A glutamate flanked by leucines, its charge set among greasy side chains, stands out in this site on the Pseudomonas FAD assembly factor SdhE.

The target sequence was: MVEDVELNRLYWHSRRGMLELDVLLVPFVREVYPHLNDVDRDLYRRLLTCEDQDMFGWFMQRAESEDAELQRMVRMILDRVQPK

The starting design, a 94-residue minibinder, was: SEKRRRLKLFIMTQLMRIFLAAAEGDEEDAERLLREFAEQVDEMGLSEEEKEMFMEILGEALERLYRRYKKQLPGARELAEEIRRRLYYVLFNQ

Modelled complex:
């Protein structure tokens, strides 16, 4: 389980103020992050340290991260938006 | 509900890609993305109740995308109307 304090802090960090990022990151941190193992939680926290413009390109599928672990997290987030 | 939330995420994401391509002047990519969106929706096999829910979510999402892109894309309203018409046809007129 993840502490409420950690989740509140991550929630605020997930809100970037950009529609294209907030639509994906905010539901992910609320609904998926609490159930991730420690490795993937750390990876998500690392993703949040990236610049908004880099994440924008990755989530709009205009580019992929050169870091394979970051790209794995990007794909995990994008998988939620696929049709069934 | 979970279905409604996942549909909203799907719809918002596809619309963001379409509007971005159109705002950058890449009409071929915007049309390709719209065709892909329509094909994915057609393949969902939504029930009659789910089709109505889909169109409600789509309308809300289109208004959000219009507000986001209206300054960058002179035809943003026309694009939103075209998307709405095309998805309505896919769901109700096949």
């Amino acid at each position: 389980m993840v502490e409420d304090v950690e989740l509140n802090r991550l929630y605020w960090h997930s809100r970037r103020g950009m529609l294209e990022l907030d639509v994906l990151l905010v539901p992910f941190v609320r609904e998926v992050y609490p159930h991730l193992n420690d490795v993937d939680r750390d990876l998500y926290r690392r993703l949040l340290t990236c610049e908004d413009q880099d994440m924008f390109g990755w989530f709009m599928q205009r580019a992929e991260s050169e870091d394979a672990e970051l790209q794995r997290m990007v794909r995990m987030i994008l998988d939620r938006v696929q049709p069934k | 509900s979970e279905k409604r939330r996942r549909l909203k995420l799907f719809i918002m994401t596809q619309l963001m890609r379409i509007f971005l391509a159109a705002a950058e002047g890449d009409e071929e990519d915007a049309e390709r993305l719209l065709r892909e969106f329509a094909e994915q929706v057609d393949e969902m096999g939504l029930s009659e109740e789910e089709k109505e829910m889909f169109m409600e979510i789509l309308g809300e999402a289109l208004e959000r995308l219009y507000r986001r892109y209206k300054k960058q894309l002179p035809g943003a309203r026309e694009l939103a109307e075209e998307i709405r018409r095309r998805l309505y046809y896919v769901l109700f007129n096949q």

All structures were computed, and every effect on binding was judged from the predicted interface rather than measured.

Binder helix 1 ran along the site, from R5 beside target E31 to E24 beside target R62, with mostly nonpolar residues facing the target in between. From helix 3, R68 and Y69 reached that glutamate, target E20. Each step edited the working design, meaning the best binder so far.

Taken alone, the first variant, R68->M, was predicted to bind less tightly than the start. The arginine had rested on target L19 and formed a salt bridge with E20. Methionine cannot pair with a carboxylate, a plausible cause, although the variant could not be placed reliably on the target. R68 stayed.

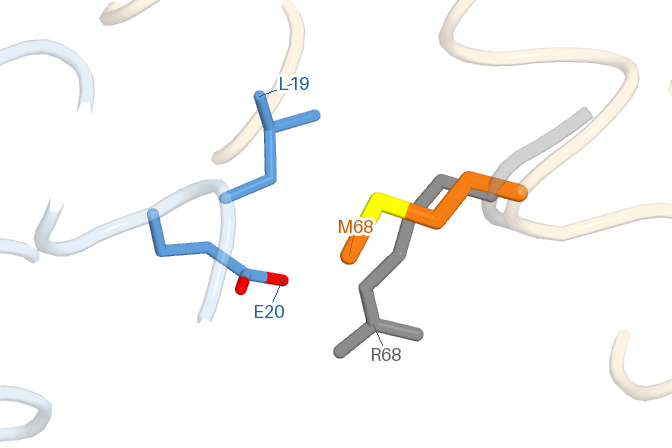
R68->M beside target L19 and E20, with the old side chain gray, the new one orange and the target's residues blue. Only one of the repeated predictions is pictured each time, with dashes for its possible hydrogen bonds; a bond that most other predictions lack is treated as absent in the text.

The predicted outcome of R17->Q, in helix 1, was a large gain in binding. Arginine had only grazed target M60 and Q61, whereas glutamine hydrogen-bonded to the M60 backbone. A shorter, neutral amide probably suited this spot near positively charged target R62. Although binder M16 lost touch with target L19, this became the working design.

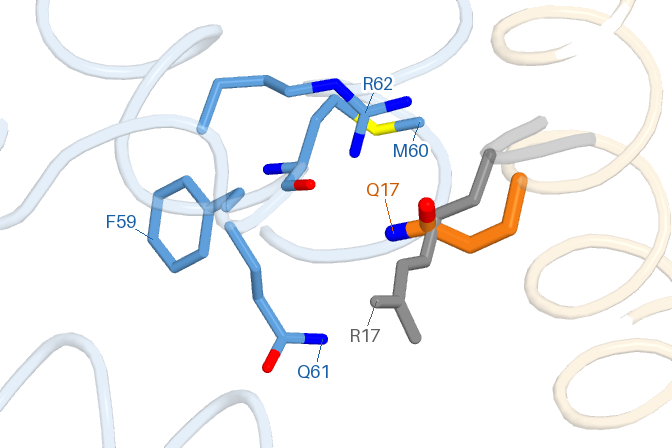
R17->Q with target F59, M60, Q61 and R62.

Once Y69->K was made, the modelled interaction was severely undermined. The tyrosine had donated a hydrogen bond to target E20, and the lysine variant had no dependable placement. An opposite charge was apparently no substitute for a hydroxyl held on a rigid ring, and Y69 was retained.

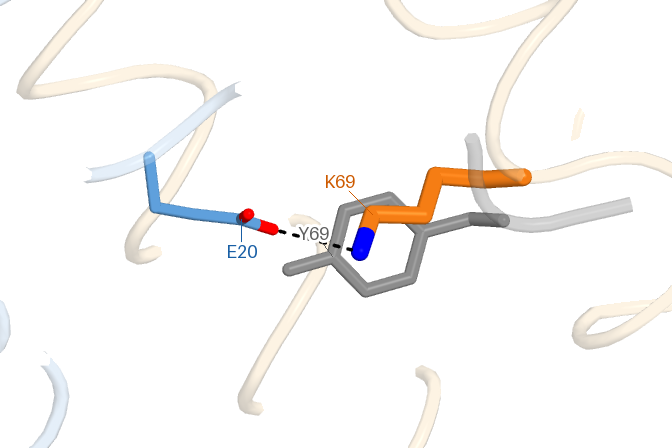
Y69->K with target E20.

E24->D was expected to be highly detrimental to binding and was set aside. Aspartate kept the salt bridge to target R62, but binder Q17 lost its hydrogen bond to the target M60 backbone. Reaching the arginine with a shorter acid may have shifted this end of helix 1.

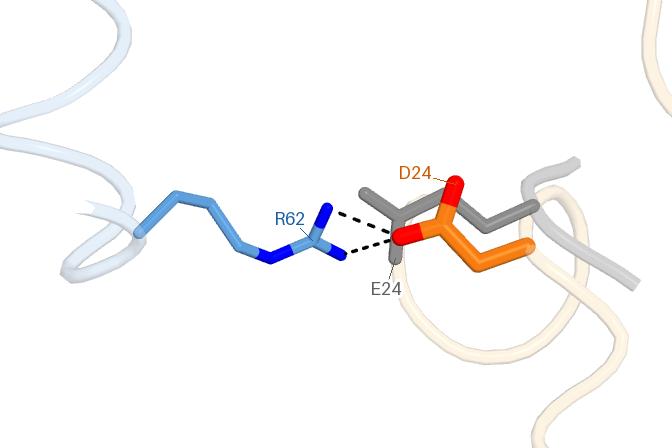
E24->D with target R62.

By prediction, the L9->R variant bound far less tightly than the working design. Leucine had lain against target V23 and V81. Arginine traded V23 for target P27 and gained a salt bridge with E31, but also brought its charge near target R80. Repulsion and poorer nonpolar packing probably outweighed the new ion pair, so L9 stayed.

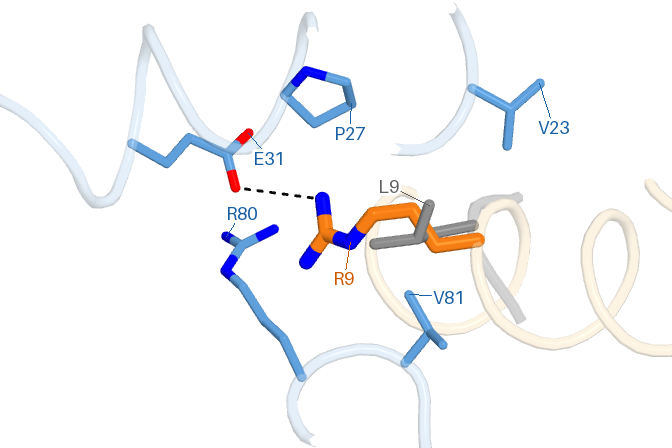
L9->R among target V23, P27, E31, R80 and V81.

The computed outcome of R6->M was a loss of binding, and the edit was dropped. It removed a positive charge near target R80, which might have seemed helpful. However, methionine found no stable partner, and binder L9 came away from target V23, suggesting that this end of helix 1 was less well seated.

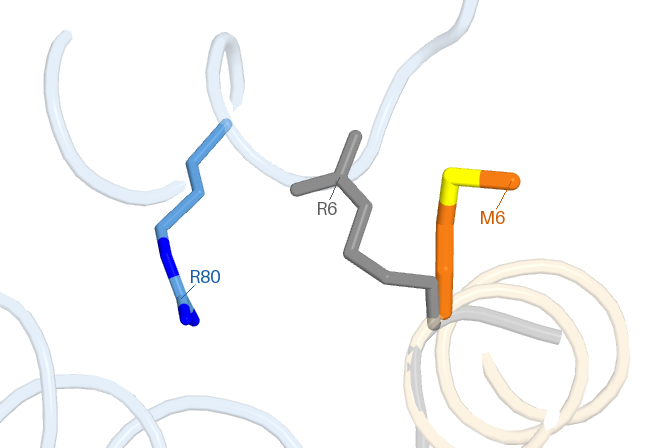
R6->M beside target R80.

Once R6->T, L20->F and L65->K were made together, the predicted interaction was greatly weakened. Beforehand, R6 had been near target R80, L20 had covered target F56, M60 and R62, and L65 in helix 3 had touched target L19. The variant's position was uncertain, so its contacts could not single out a culprit. The set was discarded.

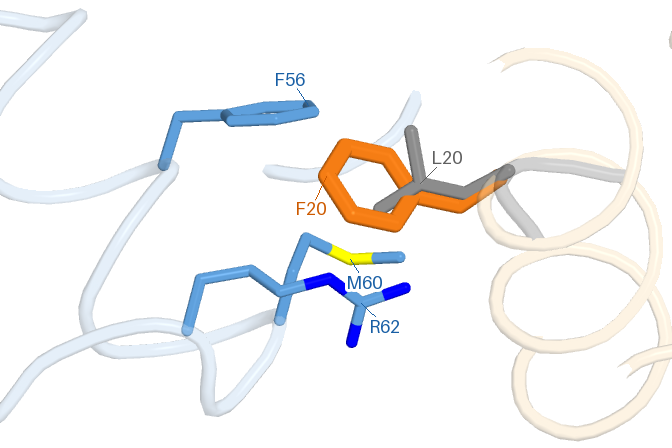
L20->F with target F56, M60 and R62, the variant laid onto the earlier design's pose.

L20->F by itself was likely beneficial for binding, according to the prediction. The ring met the same target residues as leucine, while binder L9, F10 and T13 gained contact with target R80, Q82 and L24, respectively. Better seating along helix 1 may have offset the loss of Q17's hydrogen bond to target M60. F20 was carried forward, and the previous step's loss now pointed to the other edits or to the combination.

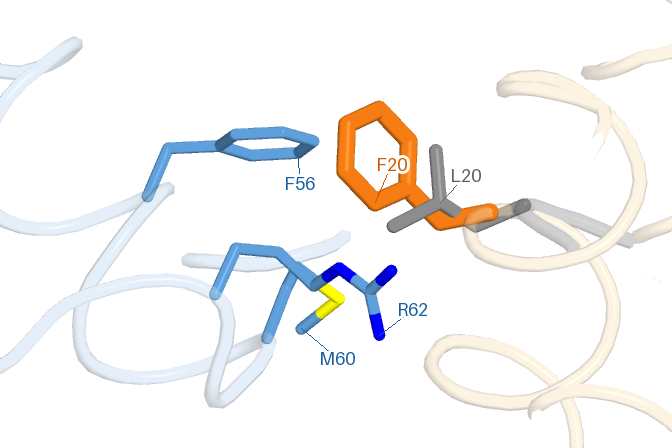
L20->F against target F56, M60 and R62.

Tried on this new background, the E24->D variant was predicted to bind less tightly. Glutamate had both leaned on target R62 and paired with its charge, while aspartate scarcely reached it, presumably for want of length. Binder L9 also left target R80. The working design kept E24.

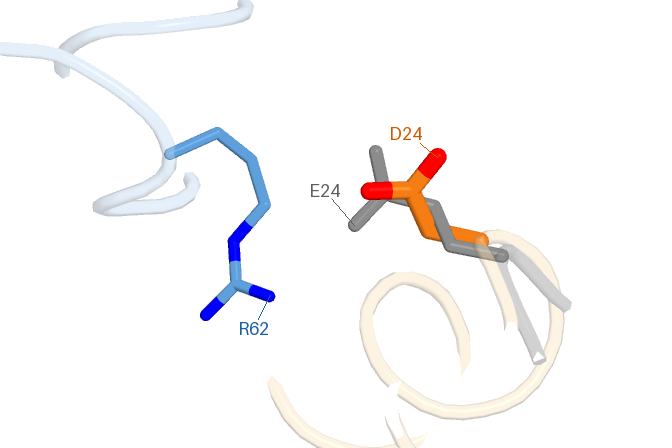
E24->D next to target R62.

The modelled outcome of R5->K, F20->M and E24->R together was a large loss of binding. These edits disturbed the residues salt-bridged to target E31 and R62, along with the ring lying on target F56 and M60. An arginine facing target R62 could have been repelled, but no reliable complex emerged and no edit was isolated. None was kept.

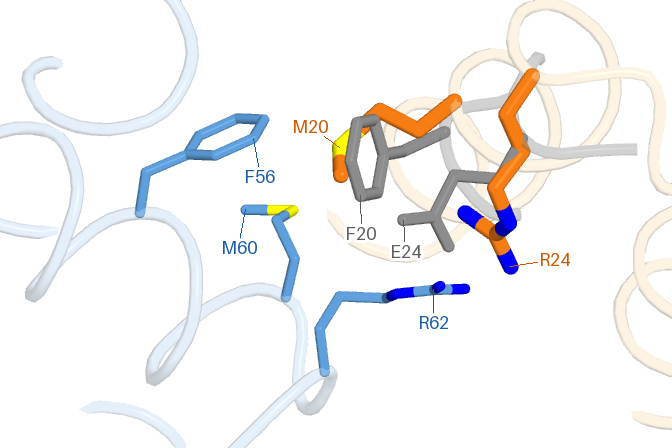
F20->M and E24->R with target F56, M60 and R62.

Once R6->Q, F10->W and E24->D were made, the computed interaction was strengthened. Glutamine kept arginine's hydrogen bond to the target R80 backbone, added one to that of V81, and removed the like-charge pairing. Tryptophan spread beyond target Q82 and P83 onto V81. Aspartate again hardly met target R62, and binder Q40 lost a hydrogen bond to target Q82. All three edits entered the working design; since E24->D alone had been unfavorable, the benefit presumably involved one or both of the others.

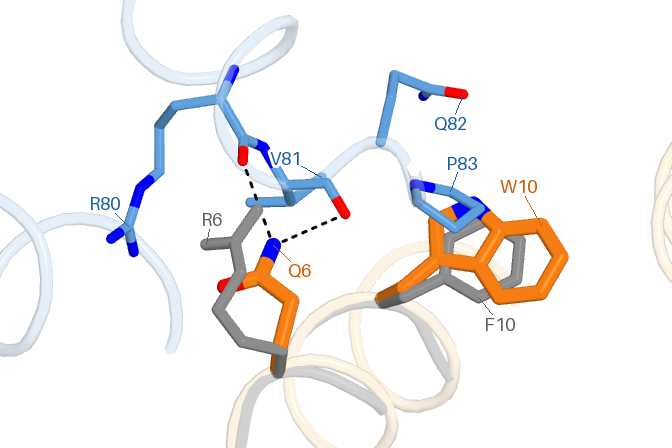
F10->W and R6->Q along target R80, V81, Q82 and P83.

T13->I, midway along helix 1, was predicted to be strongly detrimental to binding. Isoleucine added target V23 to threonine's contacts with L24 and V81. Yet binder L9 and M16 parted from target R80 and L24, and Q17 lost a hydrogen bond to target Q61. The extra bulk may have propped the helix away from the surface, and T13 remained.

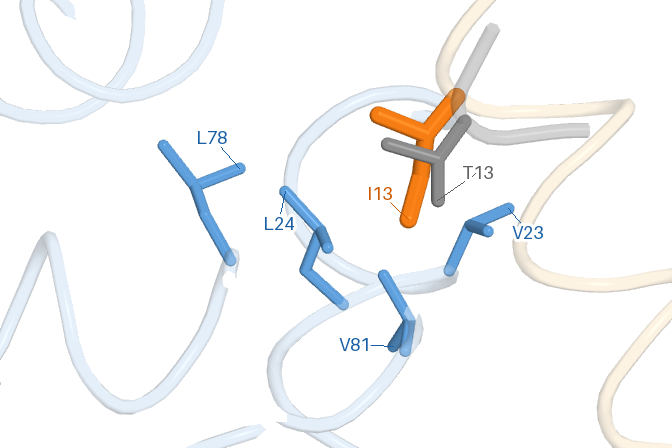
T13->I among target V23, L24, L78 and V81.

Taken alone, the W10->S variant was expected to bind far less tightly. Serine hydrogen-bonded to the target V81 backbone but could not cover V81, Q82 and P83 as the indole had. Binder Q14, Q17 and Q40 picked up contacts with this tail of the target, while Q6 lost its hydrogen bonds there. Scattered new contacts apparently could not replace a broad ring, so W10 stayed.

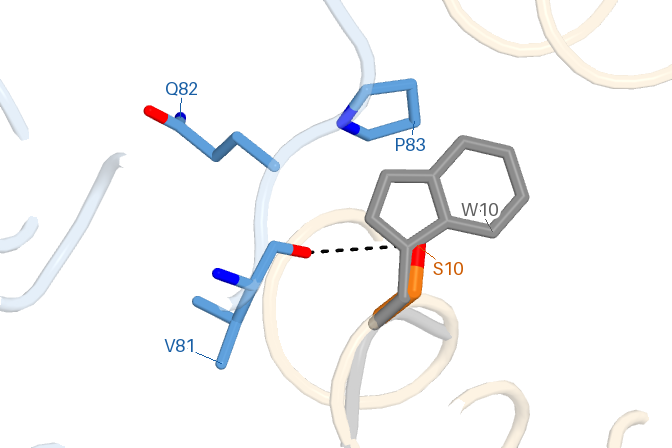
W10->S with target V81, Q82 and P83.

The predicted outcome of F20->A, A21->L and L65->V was a loss of binding. A20 kept target M60, gave up F56 and made a backbone hydrogen bond to target R62, which L21, like the alanine before it, merely brushed. V65 no longer held target L19, and binder L9 and M16 lost some packing. Blame could not be assigned from this step alone, and the working design was unchanged.

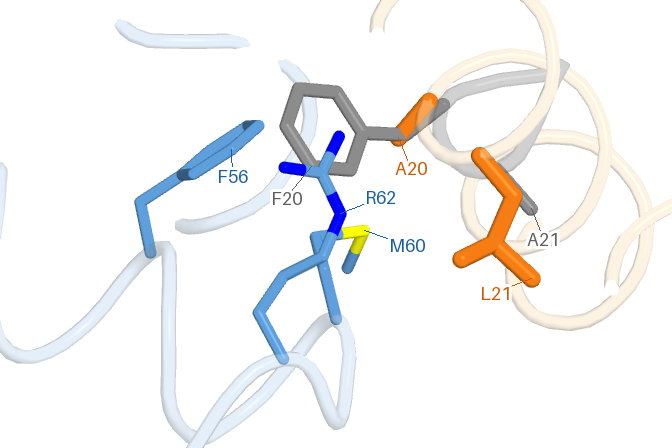
F20->A and A21->L near target F56, M60 and R62.

Once M16->A was made, the modelled interaction was badly undermined. From the middle of helix 1, methionine had spanned target L19, E20, V23, L24 and M60. Alanine reached only E20 and M60 of these, probably leaving a hollow at the center of the interface, and binder L9 slipped off target V23 and R80. M16 was retained.

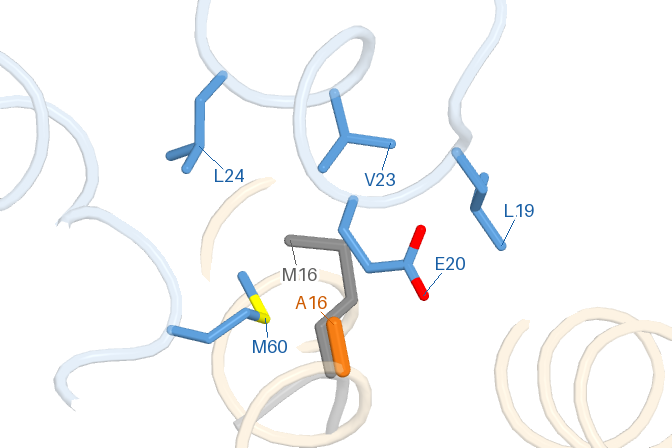
M16->A among target L19, E20, V23, L24 and M60.

F20->A on its own was computed to be beneficial for binding and was adopted. Alanine still touched target F56 and M60 but no longer lay against R62. Binder Q17 gained contact with target Q61, while L9 and M16 lost target R80 and L19. A small side chain may have let the target's loop settle differently, though size alone could not explain why phenylalanine had beaten leucine. The earlier loss with F20->A thus implicated A21->L, L65->V or the combination.

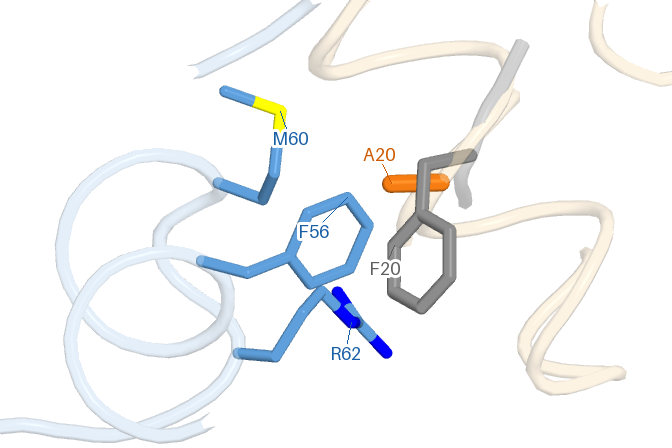
F20->A with target F56, M60 and R62.

The M16->H variant was predicted to bind much less tightly and was not kept. Histidine held target E20 and M60 and picked up L19, but let go of V23 and L24. Binder L9, M12 and R68 also lost packing. A rigid, polar ring seemed unable to fill this greasy space as flexible methionine had.

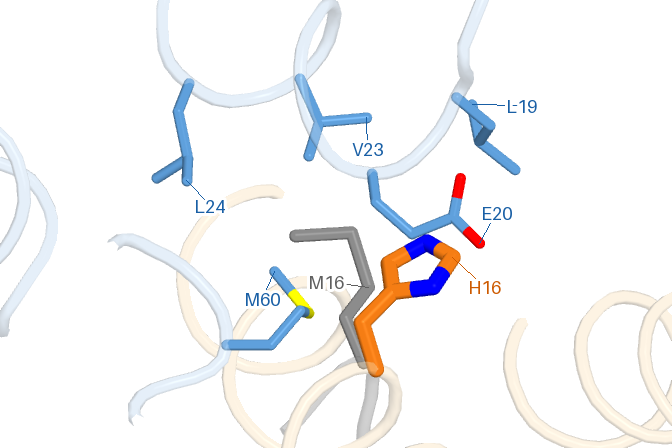
M16->H with target L19, E20, V23, L24 and M60.

The expected outcome of A20->L, which restored the starting residue, was a large loss of binding. Leucine regained contact with target R62, but binder Q17 lost its hydrogen bond to the target F59 backbone and its contact with Q61. Leucine's branched shape may have fitted here less well than either a methyl group or a flat ring. A20 stayed.

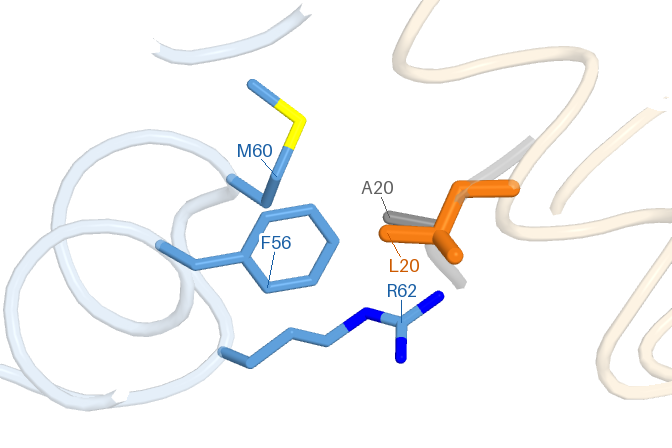
A20->L against target F56, M60 and R62.

Once W10->M, A21->D and R64->S were made, the computed interaction was sharply weakened, and the set was rejected. A21 had only skimmed target R62, as had R64, in helix 3, target L19 and V23. Removing the indole from target V81, Q82 and P83 was therefore the natural suspect, in keeping with W10->S, but the edits came together and gave no trustworthy structure.

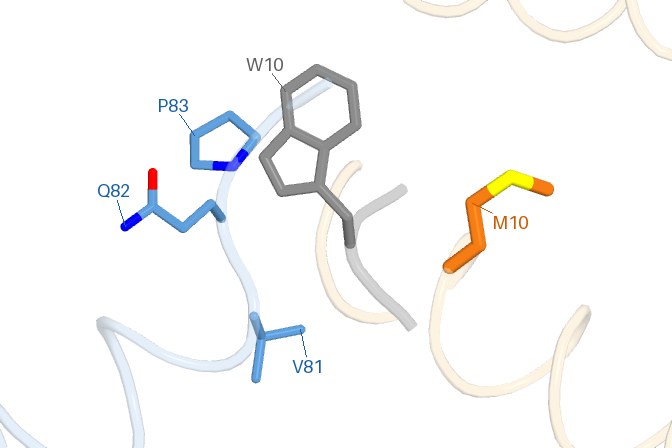
W10->M beside target V81, Q82 and P83.

The best design overall came from the lone F20->A step. Relative to the start it carried R6->Q, F10->W, R17->Q, L20->A and E24->D, and it was predicted to bind far better, with a confidently modelled interface.

Its sequence was: SEKRRQLKLWIMTQLMQIFAAAADGDEEDAERLLREFAEQVDEMGLSEEEKEMFMEILGEALERLYRRYKKQLPGARELAEEIRRRLYYVLFNQ

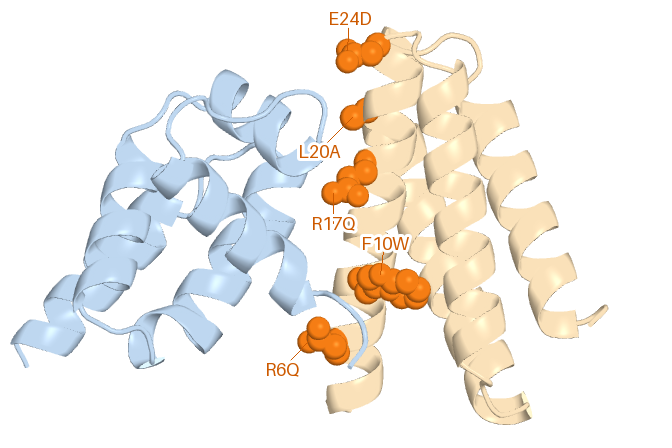
The whole final complex, with the target pale blue, the binder pale orange and the side chains that differ from the start as orange spheres.

The predictions favored a binder with a closely fitted, largely nonpolar center on helix 1: L9 against target V23, P27 and V81, a compact T13 against target L24 and V81, and a long, flexible M16 stretching from target V23 to M60. At the target's tail, they favored a broad aromatic at binder position 10, accompanied by a neutral hydrogen-bonding side chain at 6. Near target M60, they preferred an amide at 17 and alanine at 20, with phenylalanine second and leucine behind.

Around the rim, the favored design met target E20 with R68 and Y69, target E31 with R5, and target R62 with D24, D26 and D29, although glutamate at 24 did better whenever it was compared directly with aspartate. The predictions argued against a positive charge at binder position 9, more bulk at 13, a small side chain at 10, a small or polar one at 16, and giving up either polar partner of target E20 on helix 3.